The target was a Cupin 2 conserved barrel domain-containing protein: MKLHKKFNHDLPGVHVWGERGEVDIRINFGTFRAGEVFHPDPKHYHNDRTTYFCVLDGMLIVEVEGKEIIVNQDAMLEVSSMEVYRTIGVGGQGCIFVVIGSHNKPSRIVVEN

The starting design was a 79-residue minibinder: SEKMSEESIKILKRIVSQLEIILEKFSDDAEEFLEFFKENFGDDDDGHYNINDFEDPEEFFDLMQRVLNLLKSVLKQQQ

The predicted pose of the binder on its target:
């Protein structure tokens, strides 16, 4: 069974999380066990989205504006709109983390190296 | 440790409110919650690390409850 690929990107102001107007945030997550390979994101930013990295277990490594930031268990990293960032790794014991966007519309702008 | 701007606090409060609504709506049916979440992923700009291998609905529901609690604790620190 494949995951559905229907998203709200085709209908401005319509949310995938419920009835229109109830929920408009974006939620993604990662679960990495000890020794699992992490594939870094490309560098990117958003015009109008704030991104929150919430670490529940282990350690996440995020680069923001060229600066490497370690997000430990029970910490939250806020990345503002227009800041260039990427996830680059997890700690050696793995990581459980959630990424929350302030809206759920496609907005990612990839930065060339 | 860092002080959030007023706008960021407003955004985070909205996120908390929406998570509360979602978790309450599915509080008695973790299977429906997991299916709702899987069916309603947005277009994934960050898909390189967004791999969902949860098969236990109660574990996933508990994960999202922990997220809500973390966000609330951040807001409490900001007063």
């Amino acid at each position: 069974m494949k995951l559905h690929k229907k998203f709200n990107h085709d209908l401005p102001g319509v949310h995938v999380w419920g009835e229109r107007g109830e929920v408009d945030i974006r939620i993604n997550f990662g679960t990495f066990r000890a020794g699992e390979v992490f594939h870094p994101d490309p560098k990117h930013y958003h015009n109008d989205r704030t991104t929150y990295f919430c670490v529940l277990d282990g350690m996440l490594i995020v680069e923001v504006e060229g600066k490497e930031i370690i997000v430990n268990q029970d910490a939250m990293l806020e990345v503002s709109s227009m800041e260039v960032y990427r996830t680059i790794g997890v700690g050696g014991q793995g990581c459980i983390f959630v990424v929350i966007g302030s809206h759920n519309k496609p907005s990612r702008i990839v930065v060339e190296n | 440790s860092e002080k959030m701007s007023e706008e960021s606090i407003k955004i985070l409060k909205r996120i908390v409110s929406q998570l509360e609504i979602i978790l309450e709506k599915f509080s008695d049916d973790a299977e429906e919650f997991l299916e709702f979440f899987k069916e309603n992923f947005g277009d994934d700009d960050d898909g390189h690390y967004n791999i969902n291998d949860f098969e236990d609905p109660e574990e996933f529901f508990d994960l999202m409850q922990r997220v809500l609690n973390l966000l609330k604790s951040v807001l409490k620190q900001q007063q």

The site lay mostly on the target's strands. Binder helix 1 ran along target V23, D24, I25 and Y52, helix 2 and the long loop after it covered target I27 and F29, and helix 3 rested on target C54, L56 and M76. All structures and outcomes here reflect how a prediction model saw the interface, and none was measured in a lab.

## F60A and R66E

With F60A and R66E in helix 3, the variant ranked lower than the starting design. Alanine hardly reached target F29, where the phenylalanine ring had rested. Glutamate stayed against target L56 but could not donate arginine's hydrogen bond to its backbone. Either loss could account for the drop.

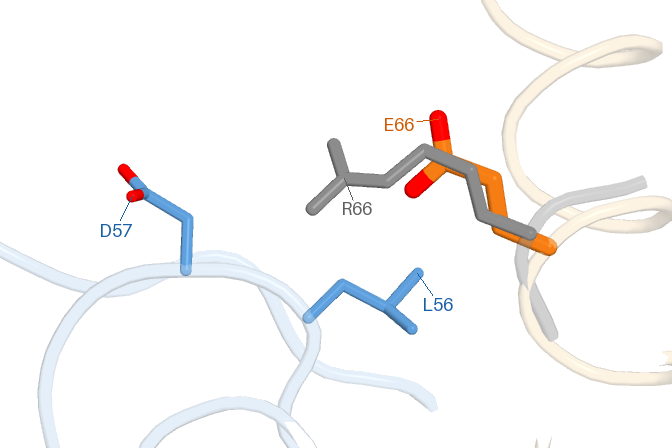
R66E is shown near target L56 and D57, with the old side chain gray, the new one orange and target residues blue. The close-ups each come from a single predicted structure, whose polar contacts are dashed; the text goes by what most predictions agree on, which may be fewer bonds.

## K38F

K38F, in helix 2, left the ranking about the same and was not kept. Neither side chain made lasting contact with the target, so the added hydrophobic ring apparently had nothing to bury itself against.

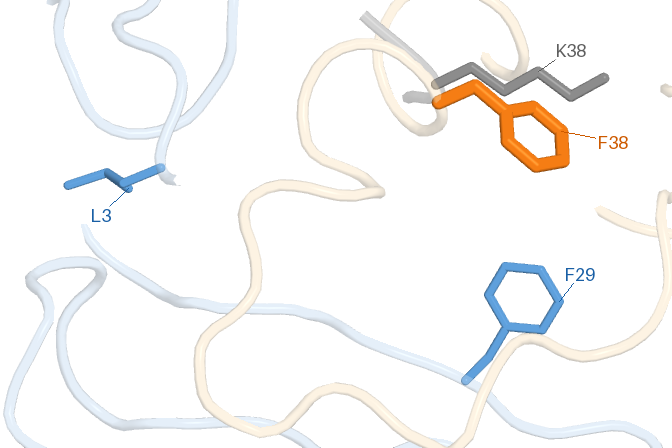
K38F is shown with target L3 and F29.

## N40D and L63F

The variant carrying N40D and L63F was predicted to bind more weakly than the start. In helix 2, position 40 went from grazing target W17 to skimming target H9 and P12 through H15. In helix 3, phenylalanine kept leucine's contact with target L56 and also reached I96, while binder D44 gained a salt bridge to target R26. These added contacts did not explain the decline.

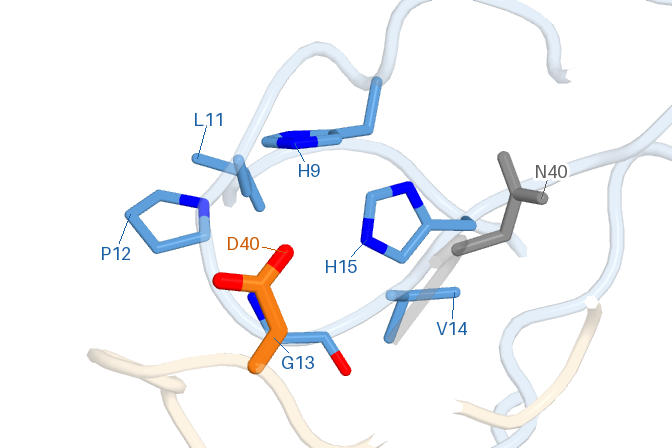
N40D is shown near target H9 and P12 through H15, with the old binder laid onto the new pose.

## S8E

S8E, in helix 1, ranked higher and became the best design so far. Serine had hydrogen-bonded to target Y52 and E78, whereas glutamate lay against E78, a normally unfavorable meeting of like charges. Binder I15 gained contact with target S102, and binder L12 lost target M76. The contacts offered no clear reason for the improvement.

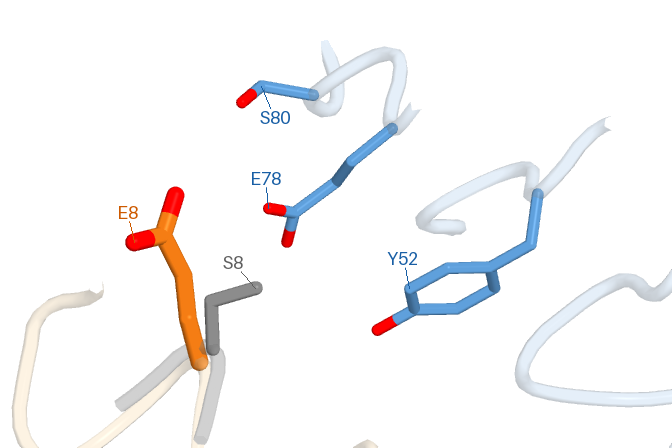
S8E is shown with target Y52, E78 and S80.

## I15F and L71V

Adding I15F and L71V made the S8E design far less likely to bind, by the model. In helix 1, I15 had nestled among target I25, Y52, I100 and S102; phenylalanine lost Y52 and S102 and reached I27. In helix 3, the shorter valine loosened contact with target M76. The binder shifted, and its Q18 and L19 came away from target I25. The ring may have been too bulky for its niche, though neither mutation was tested alone.

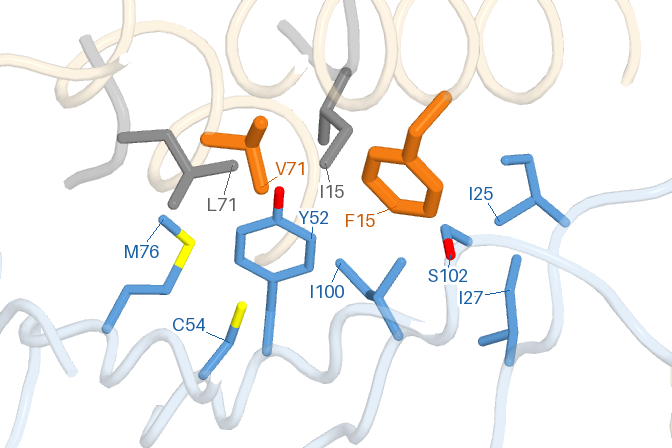
I15F and L71V are shown with target I25, I27, Y52, M76 and I100.

## E8G and F37N

Together, E8G and F37N ranked far lower than the S8E design. Glycine, which also tends to destabilize helices, only brushed target Y52 and E78. In helix 2, asparagine gave up the ring's hydrophobic contact with target I27, and the backbone hydrogen bond from binder G42 to that residue disappeared. A weaker helix and an uncovered hydrophobic patch were both plausible causes.

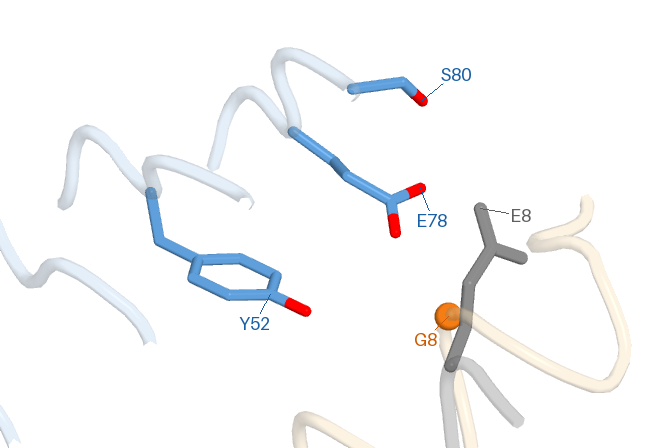
E8G is shown with target Y52, E78 and S80.

## F36Y and L71V

Pairing F36Y with L71V made little difference to predicted binding, and the S8E design stayed in place. Tyrosine gave helix 2 a contact with target V16, valine again only grazed target M76, and the binder settled differently. That L71V was tolerated here suggested I15F had caused the earlier large drop, unless F36Y was compensating.

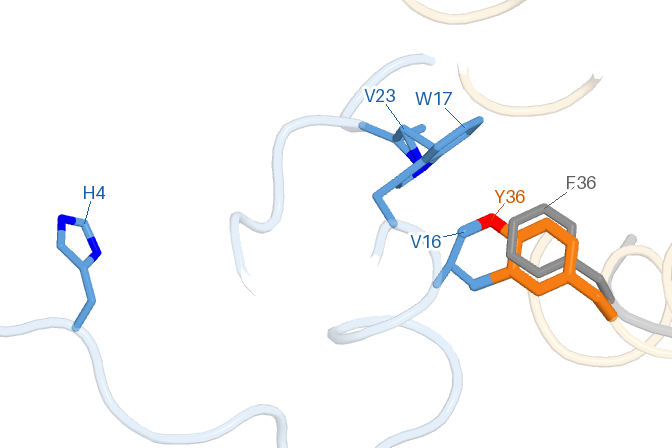
F36Y is shown with target V16, W17 and V23.

## E8L and L70F

Predicted binding was much weaker with E8L and L70F. Leucine at position 8 lay against target Y52 and M76 instead of E78. In helix 3, L70 had fitted against target C54, D74, A75 and M76; phenylalanine traded A75 and M76 for L56. The binder moved, and its R14 and Q18 lost hydrogen bonds to the backbone of target S102 and I25, respectively. Either new side chain may have displaced helix 1.

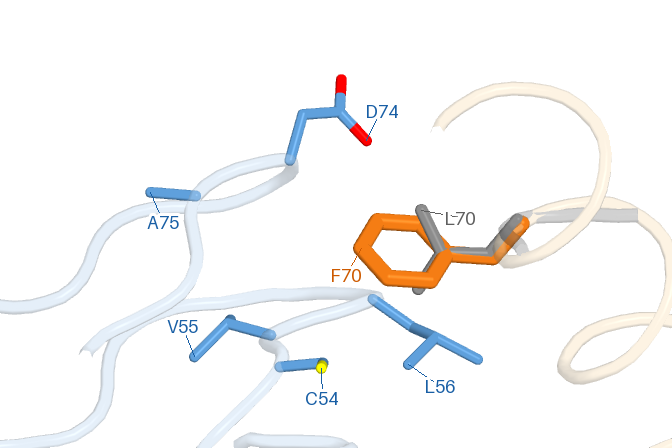
L70F is shown near target C54, L56, D74 and A75, with the old binder laid onto the new pose.

## R14N

R14N ranked about level with the S8E design and was not carried forward. From helix 1, arginine had formed a salt bridge with target D24 and a hydrogen bond to the backbone of target S102. Asparagine made neither, suggesting that these polar links added little, perhaps because water competes for such partners.

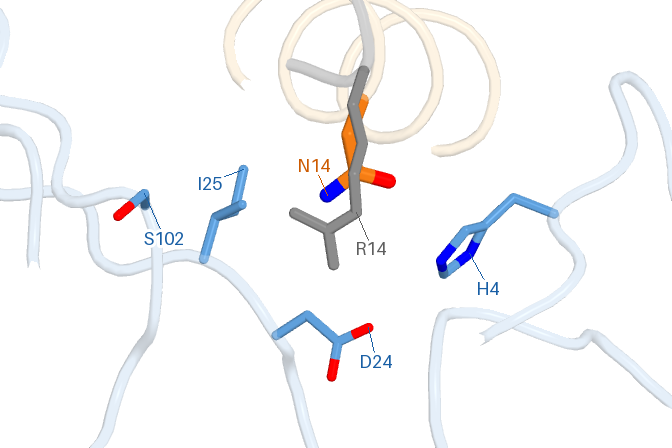
R14N is shown with target D24, I25 and S102.

## E2Q and F54M

The loop mutations E2Q and F54M gave a variant predicted to bind more tightly, and both joined S8E in the best design so far. Position 2 lost a negative charge but had no stable target contact before or after. Flexible methionine took over the ring's contact with target F29. Binder N50 gained a hydrogen bond to the backbone of target T31, and binder L63 reached target I96. The long loop may have seated better, but neither mutation could be credited alone.

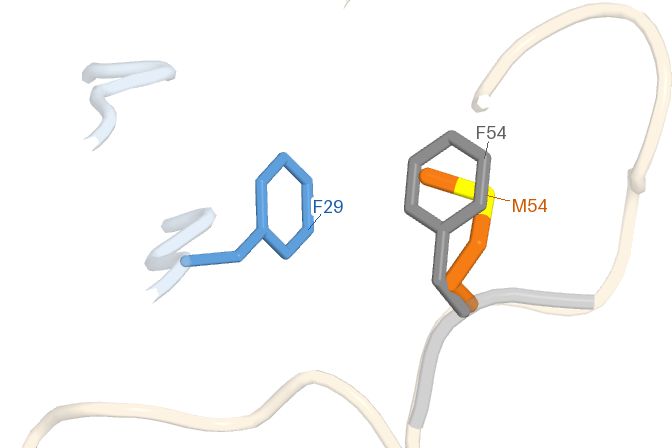
F54M is shown with target F29.

## F36Y and D43Q

Against this new best, F36Y with D43Q was about as likely to bind, by the model, and was set aside. Tyrosine now met target W17. In the loop, glutamine lost aspartate's salt bridge to target R26 and its backbone hydrogen bond to target N28. The gain and losses may have cancelled, or each may have mattered little.

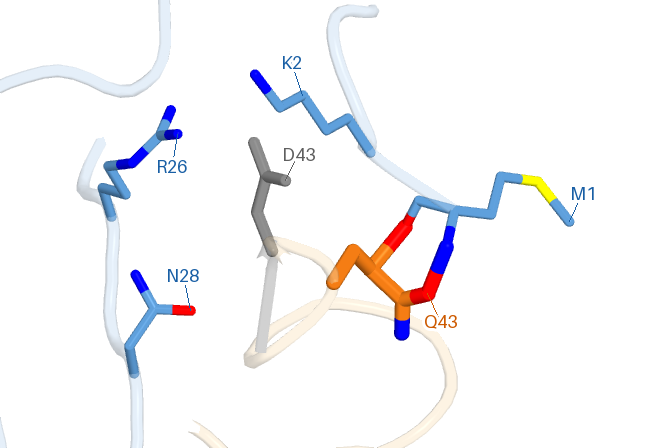
D43Q is shown with target R26 and N28.

## I15H and Q18K

Mutating helix 1 with I15H and Q18K sent the ranking far lower. Histidine kept contact with target I25 and S102 but lost Y52 and I100. Glutamine had hydrogen-bonded to target D24 and to the backbone of D24 and I25, whereas lysine merely skimmed target M1 and V23. The binder also shifted. A polar ring probably suited the hydrophobic niche poorly, and lysine cannot both donate and accept hydrogen bonds as an amide does.

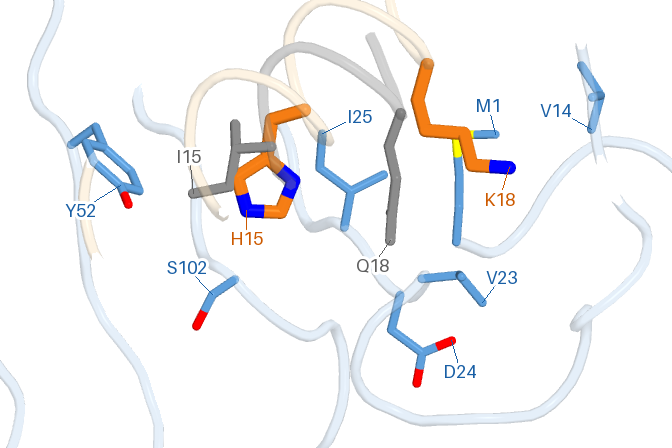
I15H and Q18K are shown with target V23, D24, I25, Y52 and S102.

## D46E

Predicted binding was essentially unchanged by the loop mutation D46E, which was not kept. The longer acid preserved both the salt bridge to target R108 and the like-charge approach to target D41, so the electrostatic balance probably stayed similar.

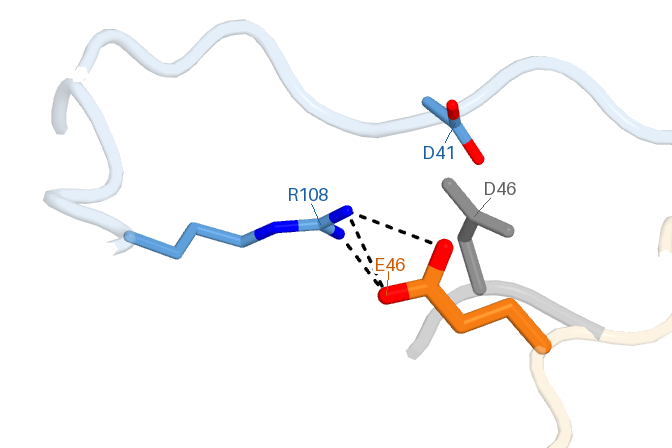
D46E is shown with target D41 and R108.

## Y49F

Y49F, further along the loop, ranked alongside the best design so far without replacing it. Both rings lay against target N28, F29, F97 and V99, which suggested that the hydroxyl was dispensable on this largely hydrophobic surface.

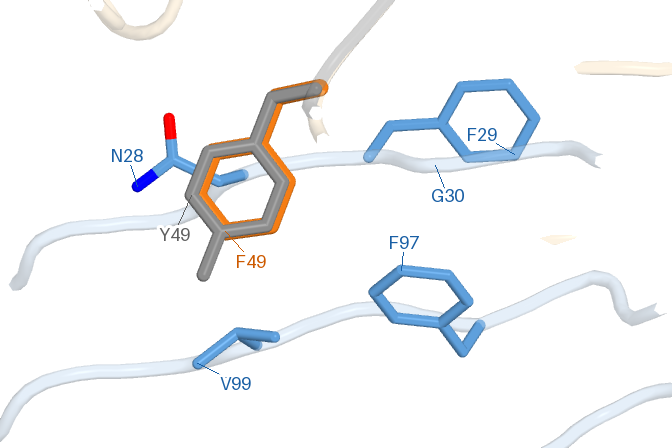
Y49F is shown with target N28, F29, F97 and V99.

## F37N and N50V

By the model, the variant with F37N and N50V was much less likely to bind. Asparagine at 37 kept only a glancing contact with target I27 and F29. Valine in the loop lost N50's hydrogen bonds to the backbone of target F29 and T31. The binder moved, breaking the salt bridge from its D46 to target R108. Both variants containing F37N had now fared badly, which implicated it without isolating it.

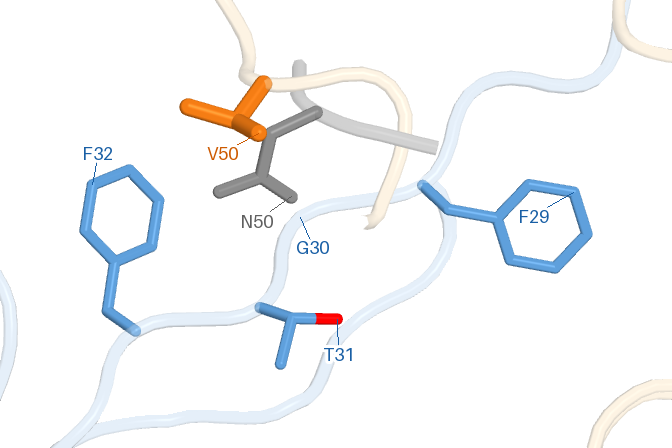
N50V is shown with target F29, G30, T31 and F32.

## F41Y

F41Y, just after helix 2, was predicted to bind more tightly and was carried forward. Tyrosine kept the ring's contact with target I27, added R26 and hydrogen-bonded to the backbone of target I25 as the binder repositioned. The added hydroxyl probably helped by satisfying a backbone group without sacrificing hydrophobic contact.

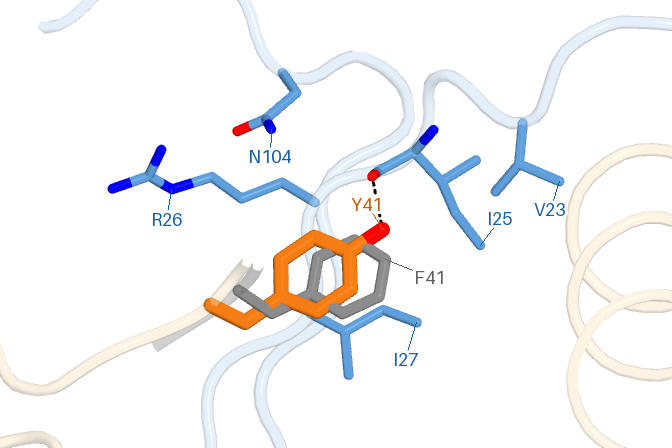
F41Y is shown near target I25, R26 and I27, with the old binder laid onto the new pose.

## E20H and N50Y

The combination of E20H and N50Y ranked far lower than the F41Y design. In helix 1, histidine lost glutamate's hydrogen bond and contact with target H15. Tyrosine at 50 retained the backbone pairing with target F29 but lost the hydrogen bond to T31. The binder shifted, and its Y49 left target F29. Losing either polar anchor could have contributed.

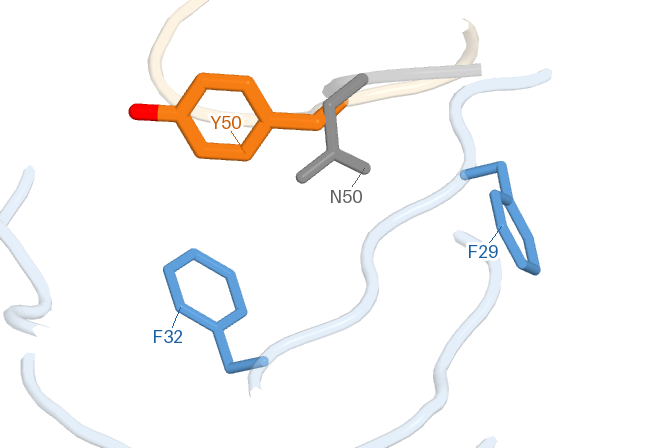
N50Y is shown near target F29 and F32, with the old binder laid onto the new pose.

## The final design and what the target favored

The best design overall carried E2Q, S8E, F41Y and F54M. It ranked far higher than the start, and its interface was predicted with confidence.

Final sequence: SQKMSEEEIKILKRIVSQLEIILEKFSDDAEEFLEFFKENYGDDDDGHYNINDMEDPEEFFDLMQRVLNLLKSVLKQQQ

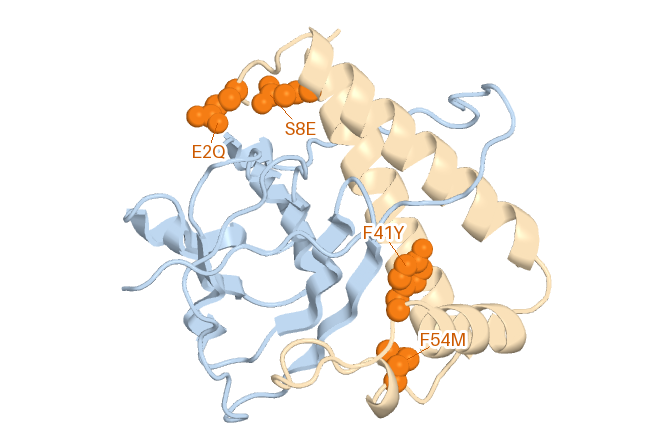
The final complex is shown with the target pale blue, the binder pale orange and the side chains that differ from the start as orange spheres.

The predictions favored well-fitted hydrophobic side chains over the target's strands: binder I15 among target I25, Y52 and I100, binder F37 on target I27, either tested ring at binder 49 by target F97 and V99, and binder L70 by target C54 and M76. They also favored polar groups that reached the target's backbone, namely binder Q18, Y41 and N50. Binder E8 was preferred to serine for unclear reasons, although it formed a salt bridge with target K2 in the final complex. Binder Q2 and M54 were favored as a pair.

Changes at binder 14, 38 and 46 mattered little. On the evidence of paired mutations only, the predictions argued against rings at binder 15 or 70, a small polar residue at 37, and replacing the amides at 18 and 50. They favored keeping the hydrophobic fit intact while adding hydrogen bonds to nearby target backbone.